Tuning a minibinder against the UPF0122 protein GX760_00130

A tryptophan stands out in the site on this target, the UPF0122 protein GX760_00130 from Erysipelothrix sp. It lies beside a patch of leucine, tyrosine and methionine, with charged residues around the rim. The binder is a 71-residue helical miniprotein that meets the patch with its first two helices. All structures and outcomes here are model predictions, not experimental results.

Target sequence: MLQNNTYFNNLLAWYGTLLTDKQAEIMQSYYEDDLSISEIADNNGVSRAAVHDTLKRAQDILEHYENTLKMVSKFEQRQKYYSKLMDLDIIEVSDIVKRLEEIE

Starting binder: SPVAEIIDALRERVKSAKAKGDKKQMKKLYKVSSRILSALIFEEGSVSEDDLSELLSIYQEIIDYLEKESQ

Predicted structure:
């Protein structure tokens, strides 16, 4: 649950601004800054239990948004196709892929 | 609906950022609202006219805020 850093880092990158300021701060502290629950609790003046509850609620919210919008899943699928196009090693194709990635 | 919940969350974040004058946060909300709009356009039949109208209203509010702050 709290151990899937790569997955929740992706969700946070795509949906984090939709969280409340408190949720976003605590999620960023844990997933982006690699702070322990104890360090986050100390920094925010709250209990370890409160930090854990906030992380769990924010994780559930982010997963709900991804289940609804699938923005991360669709982005990852597009990246696979961009990678295949880049592998053709054709300058014009590679330039177009770079422009598509800028729109992302 | 799940889409309406996301739109409500977006509206609350925009309201909060606007009240605080948080231009940096408004720029982040511009990006995520654009991504949500793109996601919904590709999901045929998954968004009601009311939800789309509300999202476009929020999107326009963000644009108006950012243009005013650049003056």
């Amino acid at each position: 649950m709290l151990q899937n850093n790569t997955y929740f880092n992706n969700l946070l990158a795509w949906y984090g601004t939709l969280l409340t300021d408190k949720q976003a701060e605590i999620m960023q502290s844990y997933y982006e800054d690699d702070l322990s629950i104890s360090e986050i609790a100390d920094n925010n003046g709250v209990s370890r239990a409160a930090v854990h509850d906030t992380l769990k609620r924010a994780q559930d919210i982010l997963e709900h948004y991804e289940n609804t919008l699938k923005m991360v899943s669709k982005f990852e699928q597009r990246q696979k196709y961009y990678s295949k196009l880049m592998d053709l090693d054709i300058i014009e194709v590679s330039d177009i892929v770079k422009r598509l990635e800028e729109i992302e | 609906s799940p889409v309406a919940e996301i739109i409500d969350a977006l509206r609350e974040r925009v309201k909060s950022a606007k009240a605080k004058g948080d231009k940096k946060q408004m720029k982040k909300l511009y990006k995520v609202s654009s991504r949500i709009l793109s996601a919904l356009i590709f999901e045929e039949g998954s968004v009601s006219e009311d939800d789309l109208s509300e999202l476009l209203s929020i999107y326009q509010e963000i644009i108006d805020y950012l243009e005013k702050e650049s003056q």

At the start, binder I6, L10, V32, I36, A39 and L40 cover target L18, Y65, L69 and M71, while binder R35 lies against target W14. Mutations are always in the binder, and each step is compared with the parent, the best design up to that point.

The first step, E5D/I6V/E43S/K68A, gives a variant predicted to bind more strongly than the starting design, and it becomes the parent. On helix 1, the shorter D5 keeps the hydrogen bond to target H64 and now also rests against it. V6 still touches target Y65 and L69 but lets go of T68. In the loop, S43 gives up the salt bridge to target K74, and position 68 is off the interface. Shorter side chains may let helix 1 sit more snugly, but no single mutation can take the credit.

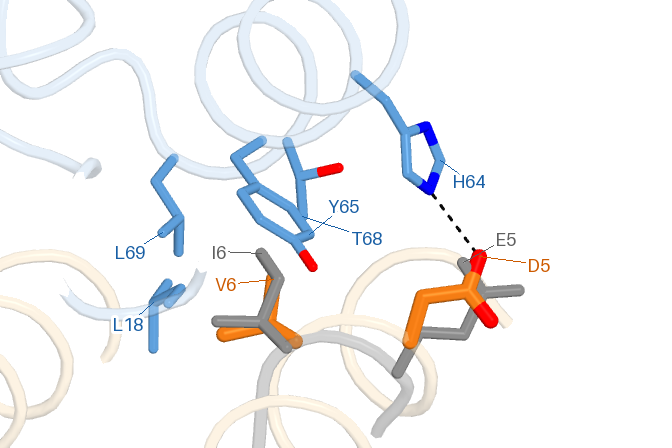
I6V and E5D near target H64, Y65, T68 and L69, with old side chains gray, new ones orange and target residues blue. Only one of the repeated predictions is pictured each time, with dashes for its possible hydrogen bonds; the text goes by what most predictions agree on, which may be fewer bonds.

L37Y/F42T is probably a better binder, by the prediction, and both mutations are kept. On helix 2, F42 only grazed target K74, whereas T42 hydrogen bonds to it, and a hydroxyl is a natural partner for a lysine. Position 37 has no lasting target contact either way. Binder A39 also picks up target L69, so the new hydrogen bond may be only part of the explanation.

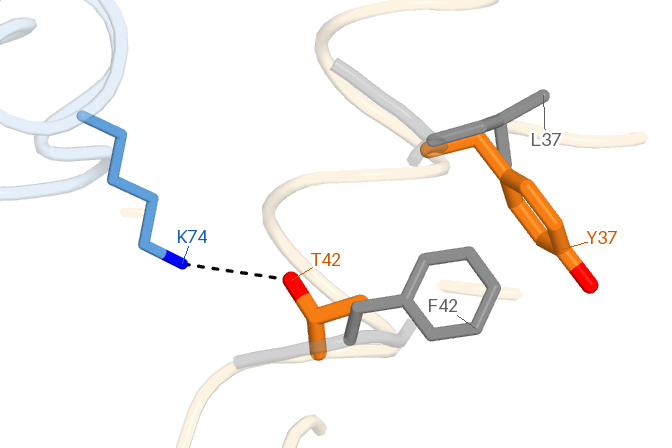
F42T and L37Y, with target K74.

It would seem that K20E/K31I/V32I leaves predicted affinity about where it was, so the parent stays. E20 loses the salt bridge to target D21, as expected for two acids, and I31 loses a faint contact with target E104. I32 keeps target T17 and L18 and reaches Y15 too, though binder I36 slips off L18. Gains and losses may simply cancel.

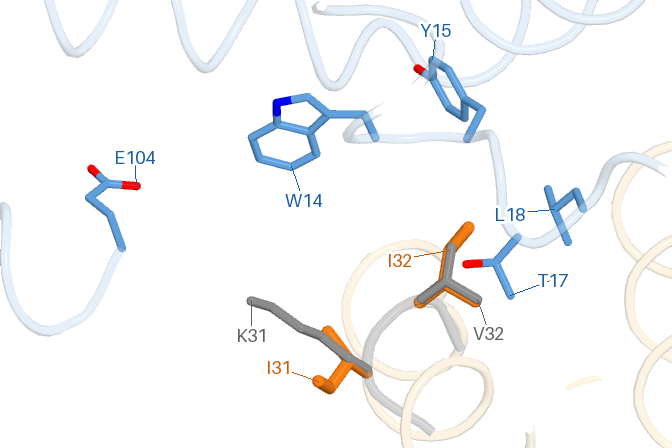
V32I and K31I, with target W14, Y15, T17, L18 and E104.

For K31N/R35W, predicted binding is lower, and the pair is dropped. R35, on helix 2, lies against target W14 and hydrogen bonds to the backbone of target E104. W35 touches W14 and M71 but loses that bond, while N31 no longer brushes E104. Arginine may suit this spot because it offers both a surface to lay against the ring and a far-reaching polar tip.

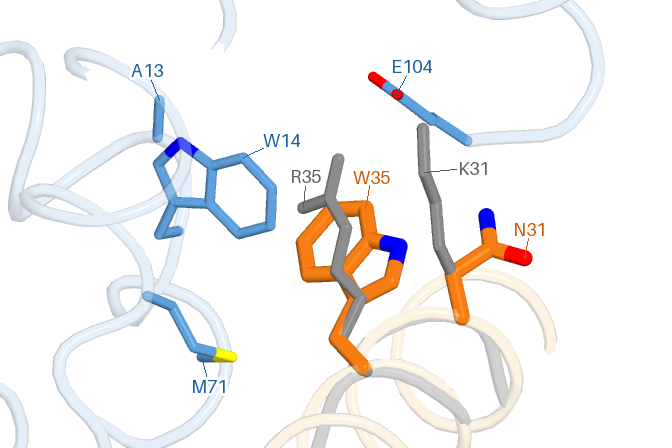
R35W and K31N, with target A13, W14, M71 and E104.

The D8N/S16E/E54T variant is computed to be a stronger binder and takes over as parent. None of these positions holds a steady target contact before or after. Elsewhere, binder P2 gains target H64, and binder R13 gains a hydrogen bond to the backbone of target L18 while losing its salt bridge to D21. The contacts offer no direct explanation for the gain.

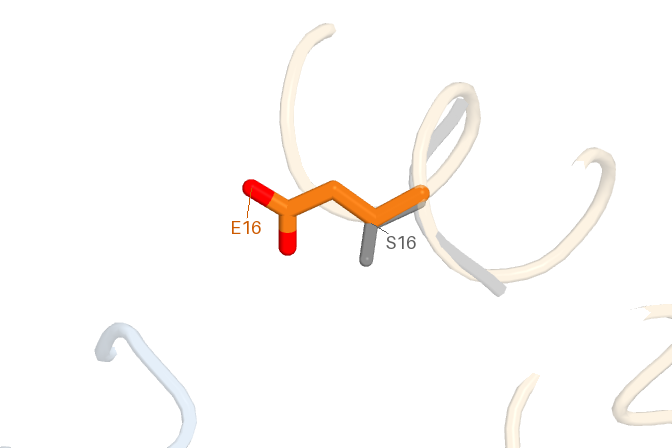
S16E, with no target residue close enough to be drawn.

D5N/R35T is likely a far worse binder in the model and is discarded. The variant has no reliable placement, so only the old contacts are known: D5 with target H64, and R35 with target W14, M71 and E104. Asparagine removes the charge beside the histidine, and threonine has little of arginine's reach. Either could matter.

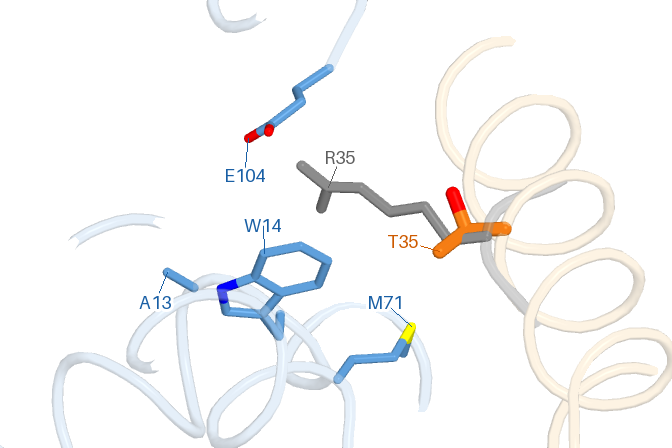
R35T, with target A13, W14, M71 and E104.

P2T/D5E/V6W appears to leave predicted affinity much lower, and the parent stands. No dependable complex emerges. In the parent, P2 and D5 meet target H64, and V6 fits against target Y65 and L69. Glutamate at 5 was workable in the starting design, so I would suspect the bulky tryptophan, although losing the proline could contribute.

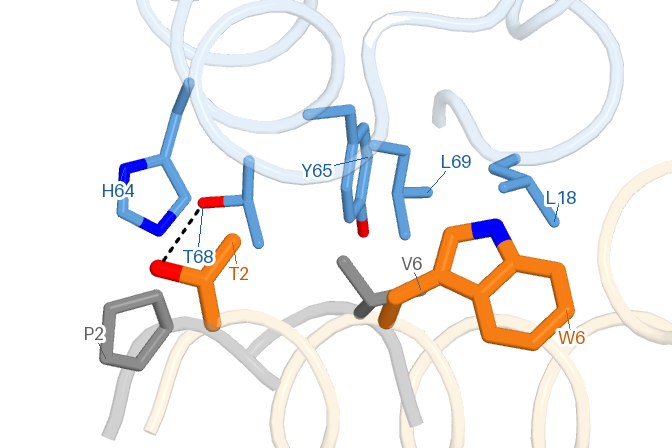
V6W and P2T, with target L18, H64, Y65, T68 and L69.

For V6R/L29N/A39M, modelled binding falls sharply, and nothing is kept. The binder again has no convincing position on the target. R6 brings a charge to a nonpolar spot, N29 replaces the leucine lying against target T17, and M39 adds bulk where alanine meets target L69 and M71. Each plausibly disrupts the hydrophobic contact.

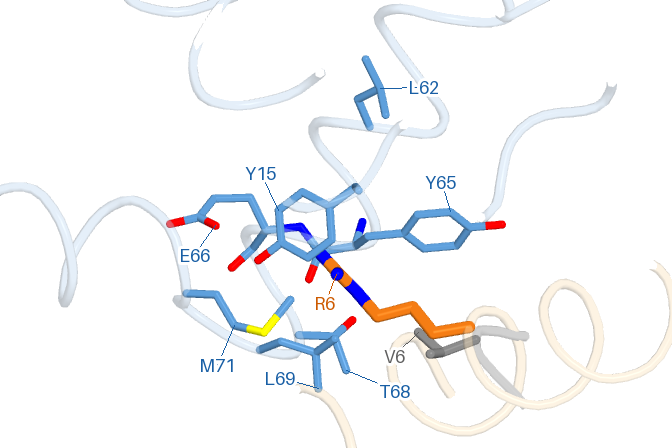
V6R in the variant laid onto the earlier design's pose, with target residues including Y65, T68 and L69.

The K20R/Q25K variant is predicted to bind more tightly and becomes the new parent. R20, on helix 1, preserves the salt bridge to target D21. On helix 2, Q25 only skimmed target T17, whereas K25 lies along it and forms its own salt bridge to D21. Lysine's carbon chain and charged tip suit that pair of neighbors, which probably helps, though R20 may share the credit.

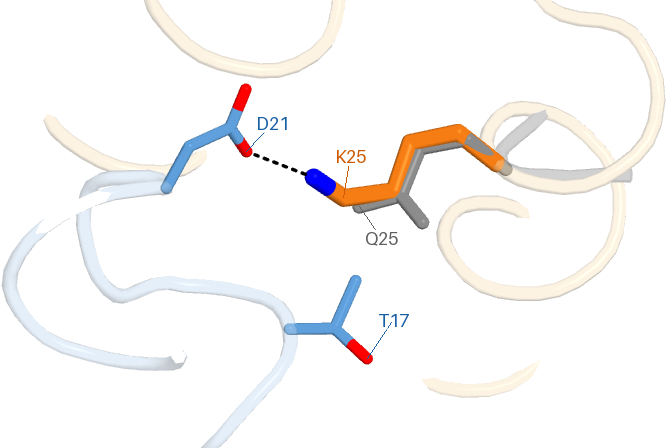
Q25K, with target T17 and D21.

D5Y/A9N is probably a worse binder, going by the prediction, and is set aside. Y5 rests against target H64 and Y65 but loses the hydrogen bond to H64. N9 touches and hydrogen bonds to target Y65, which alanine hardly reached. The added contact does not pay off, perhaps because the H64 bond matters more or because burying an amide is costly.

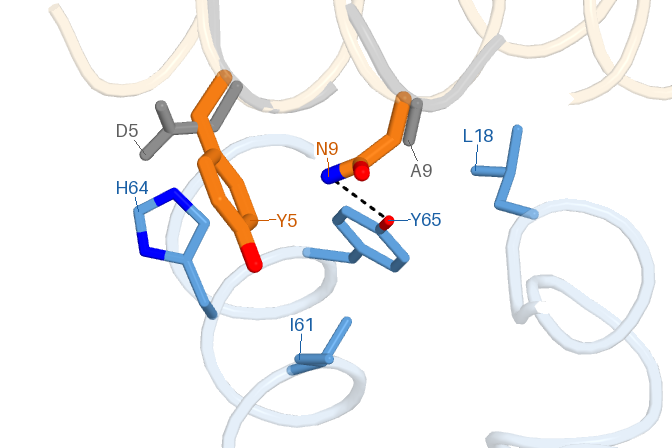
D5Y and A9N, with target L18, I61, H64 and Y65.

It looks as though K31Y/A39M leaves computed affinity far lower, so it is not carried forward. Y31 loses the light touch on target E104. M39 keeps target M71 but trades L69 for K74, and binder R35 comes off M71. Since position 31 contributes so little contact, the likelier cause is that methionine does not fit the space alanine occupies.

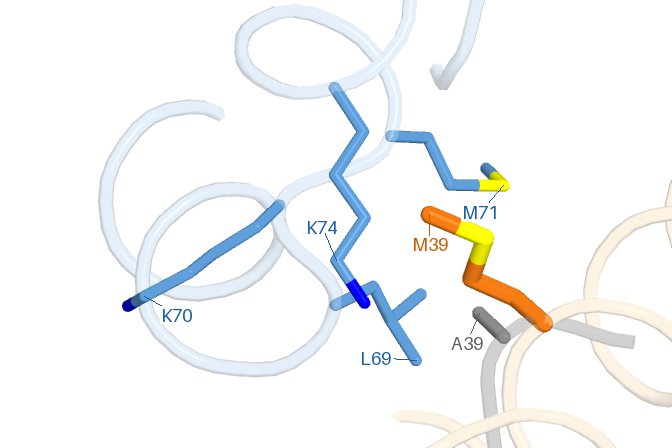
A39M, with target L69, K70, M71 and K74.

For V6K/L10Y, predicted binding is much lower, and the parent is unchanged. The model cannot place this variant with confidence. Lysine puts a charge where V6 meets target Y65 and L69, and tyrosine puts a large ring and a hydroxyl where L10 meets target L18. This stretch of helix 1 seems to prefer compact aliphatic residues.

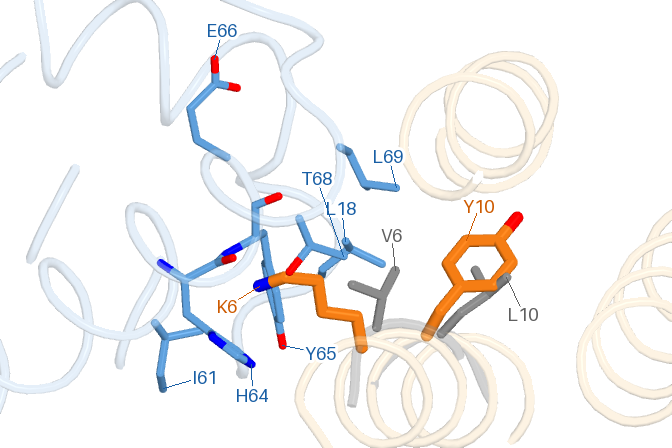
V6K and L10Y in the variant laid onto the earlier design's pose, with target residues including L18, Y65 and L69.

The L10F/K25L/R35V/A39M variant is expected to be a far weaker binder and is dropped. Its placement is uncertain. The mutations remove the charge that pairs with target D21 and the arginine that reaches target E104, while enlarging the side chains facing target L18 and L69. Extra hydrophobicity is evidently not enough, but blame cannot be divided.

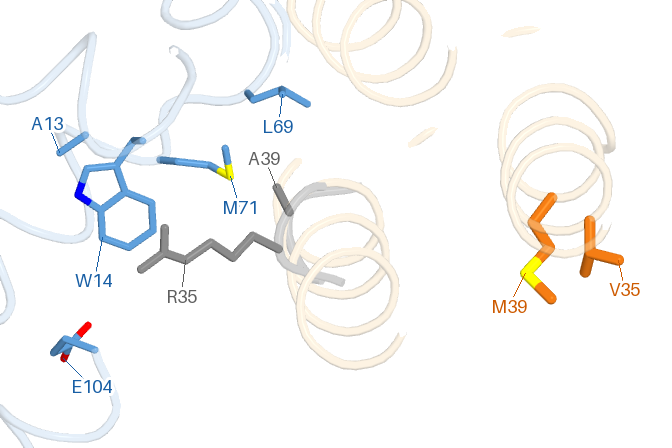
R35V and A39M in the variant laid onto the earlier design's pose, with target A13, W14, L69, M71 and E104.

A9L/R13E is likely a much worse binder in the model and is not kept. No trustworthy complex is found. In the parent, R13 runs from helix 1 across target L18, L19 and T20 and hydrogen bonds to the L18 backbone. Glutamate cannot donate that bond and brings a negative charge toward target D21. Leucine at 9 may also crowd target L18 and Y65.

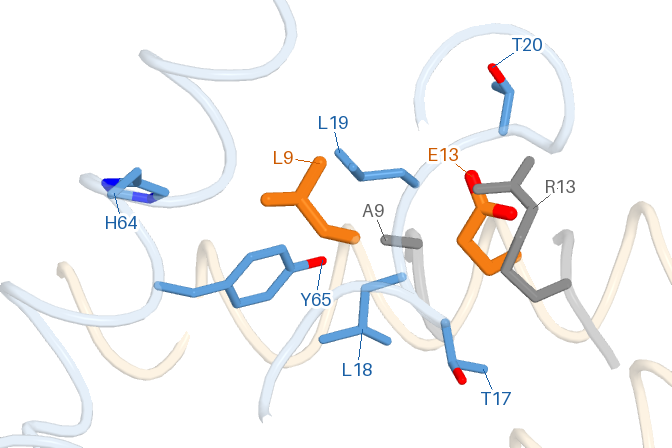
R13E and A9L, with target residues including L18, L19, T20 and Y65.

It would seem that R13D/R35V/A39I leaves predicted affinity far lower, and the parent stays. There is no credible bound arrangement to inspect. The arginines that hydrogen bond to the target backbone at L18 and E104 are both gone, and a branched side chain replaces alanine against target L69 and M71. Any of these could account for the drop.

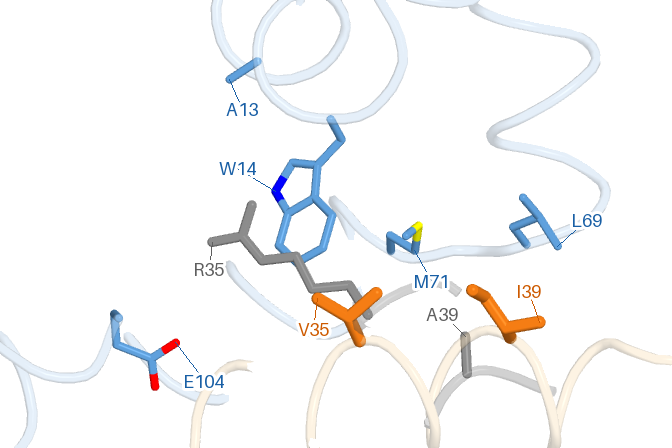
R35V and A39I, with target A13, W14, L69, M71 and E104.

For R35G/V47P/D50E/S57G, computed binding is lower, and the variant is set aside. G35 loses target W14 and the E104 hydrogen bond, leaving only a trace of contact with M71. The other positions, in the loop and helix 3, have no steady target contact. Losing the arginine is the obvious suspect, although glycines can also destabilize helices.

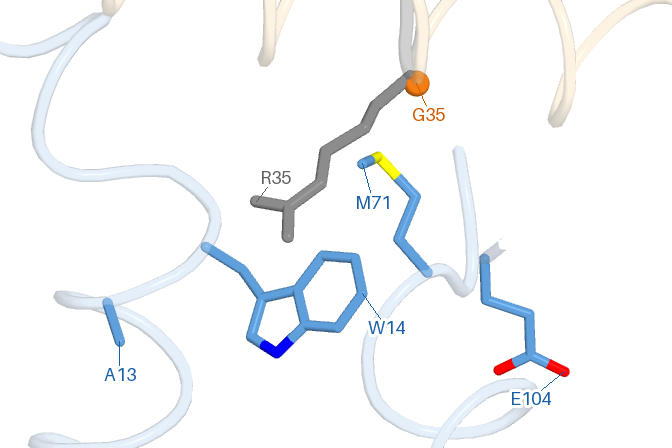
R35G, with target A13, W14, M71 and E104.

The K25S/K28L variant is predicted to be a weaker binder and is discarded. S25 loses both the contact with target T17 and the salt bridge to D21, while L28 only brushes T17, as K28 did. Together with the earlier gain from the pair that included Q25K, this suggests that a long, positive side chain is useful at 25.

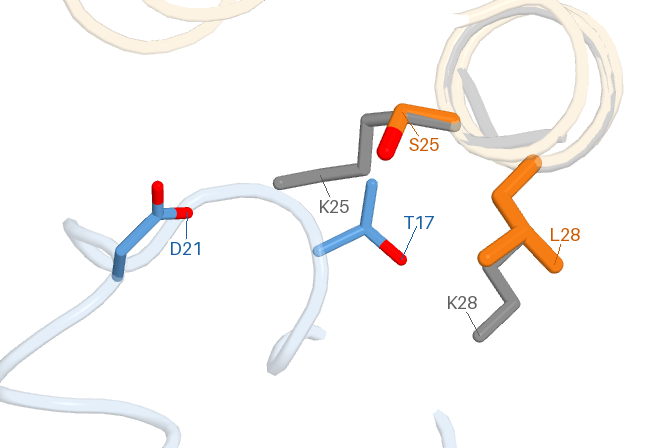
K25S and K28L, with target T17 and D21.

R20N/A39L is probably a far worse binder, according to the prediction, and is dropped. N20 loses the salt bridge to target D21. L39 keeps target L69 but exchanges M71 for K74. Binder V32 and I36 also come off target L18, and binder R35 off M71, as if leucine were wedging helix 2 away. The earlier variant carrying K20E lost the same salt bridge and held level, which points toward position 39.

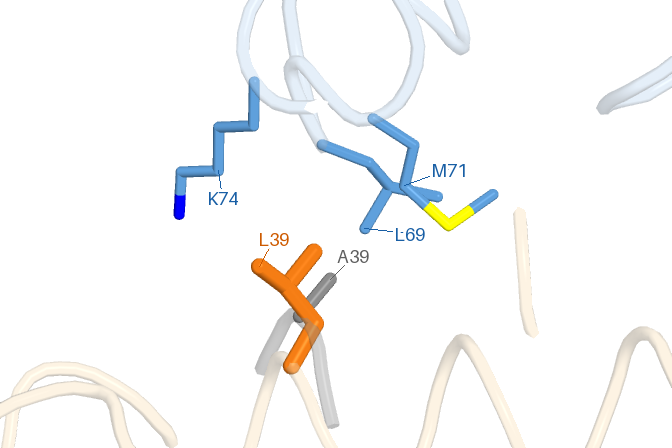
A39L, with target L69, M71 and K74.

V3H/R35W appears to leave modelled affinity lower, so the parent is retained. H3, on helix 1, makes fuller contact with target T68, but binder P2 loses T68 and binder L40 loses target L69. W35 again touches target W14 and M71 without the hydrogen bond to E104, consistent with that bond being useful.

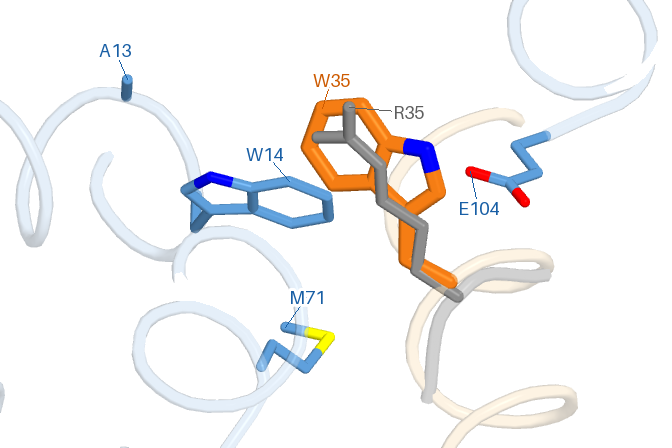
R35W, with target A13, W14, M71 and E104.

The best design overall is the parent left by K20R/Q25K. It carries E5D/I6V/D8N/S16E/K20R/Q25K/L37Y/F42T/E43S/E54T/K68A and is predicted to bind far better than the start, with a confidently modelled interface. The hydrogen bond from binder T42 to target K74 is not among its steady contacts.

Final binder: SPVADVINALRERVKEAKARGDKKKMKKLYKVSSRIYSALITSEGSVSEDDLSTLLSIYQEIIDYLEAESQ

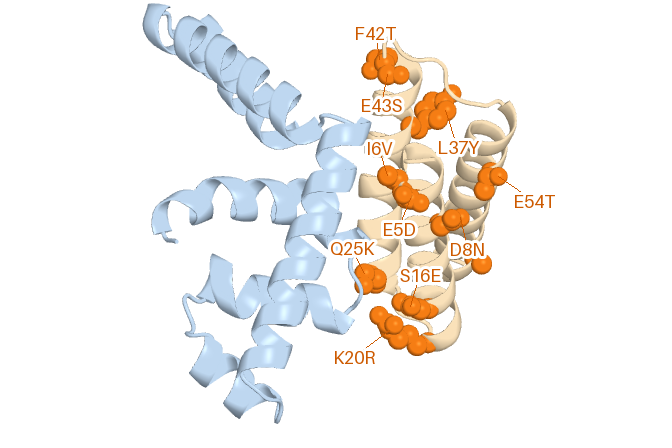
The whole final complex, with the target pale blue, the binder pale orange and side chains that differ from the start as orange spheres.

Against this target, the predictions favor a close-fitting aliphatic center: binder V6 against target Y65 and L69, binder L10, V32 and I36 around target L18, and binder A39 and L40 at target L69, with A39 also meeting M71. Binder L29 covers target T17. Around that center, they favor arginine at binder 13 and 35, lying along the target and hydrogen bonding to its backbone, aspartate at binder 5 for target H64, and long positive side chains at binder 20 and especially 25 for target D21.

They argue against enlarging A39, putting a bulky or charged residue at 6, an aromatic at 10 or an acid at 13, and replacing R35, even with tryptophan. Because mutations always came in groups, these preferences are inferences, best supported at binder positions 6, 35 and 39, where different combinations point the same way.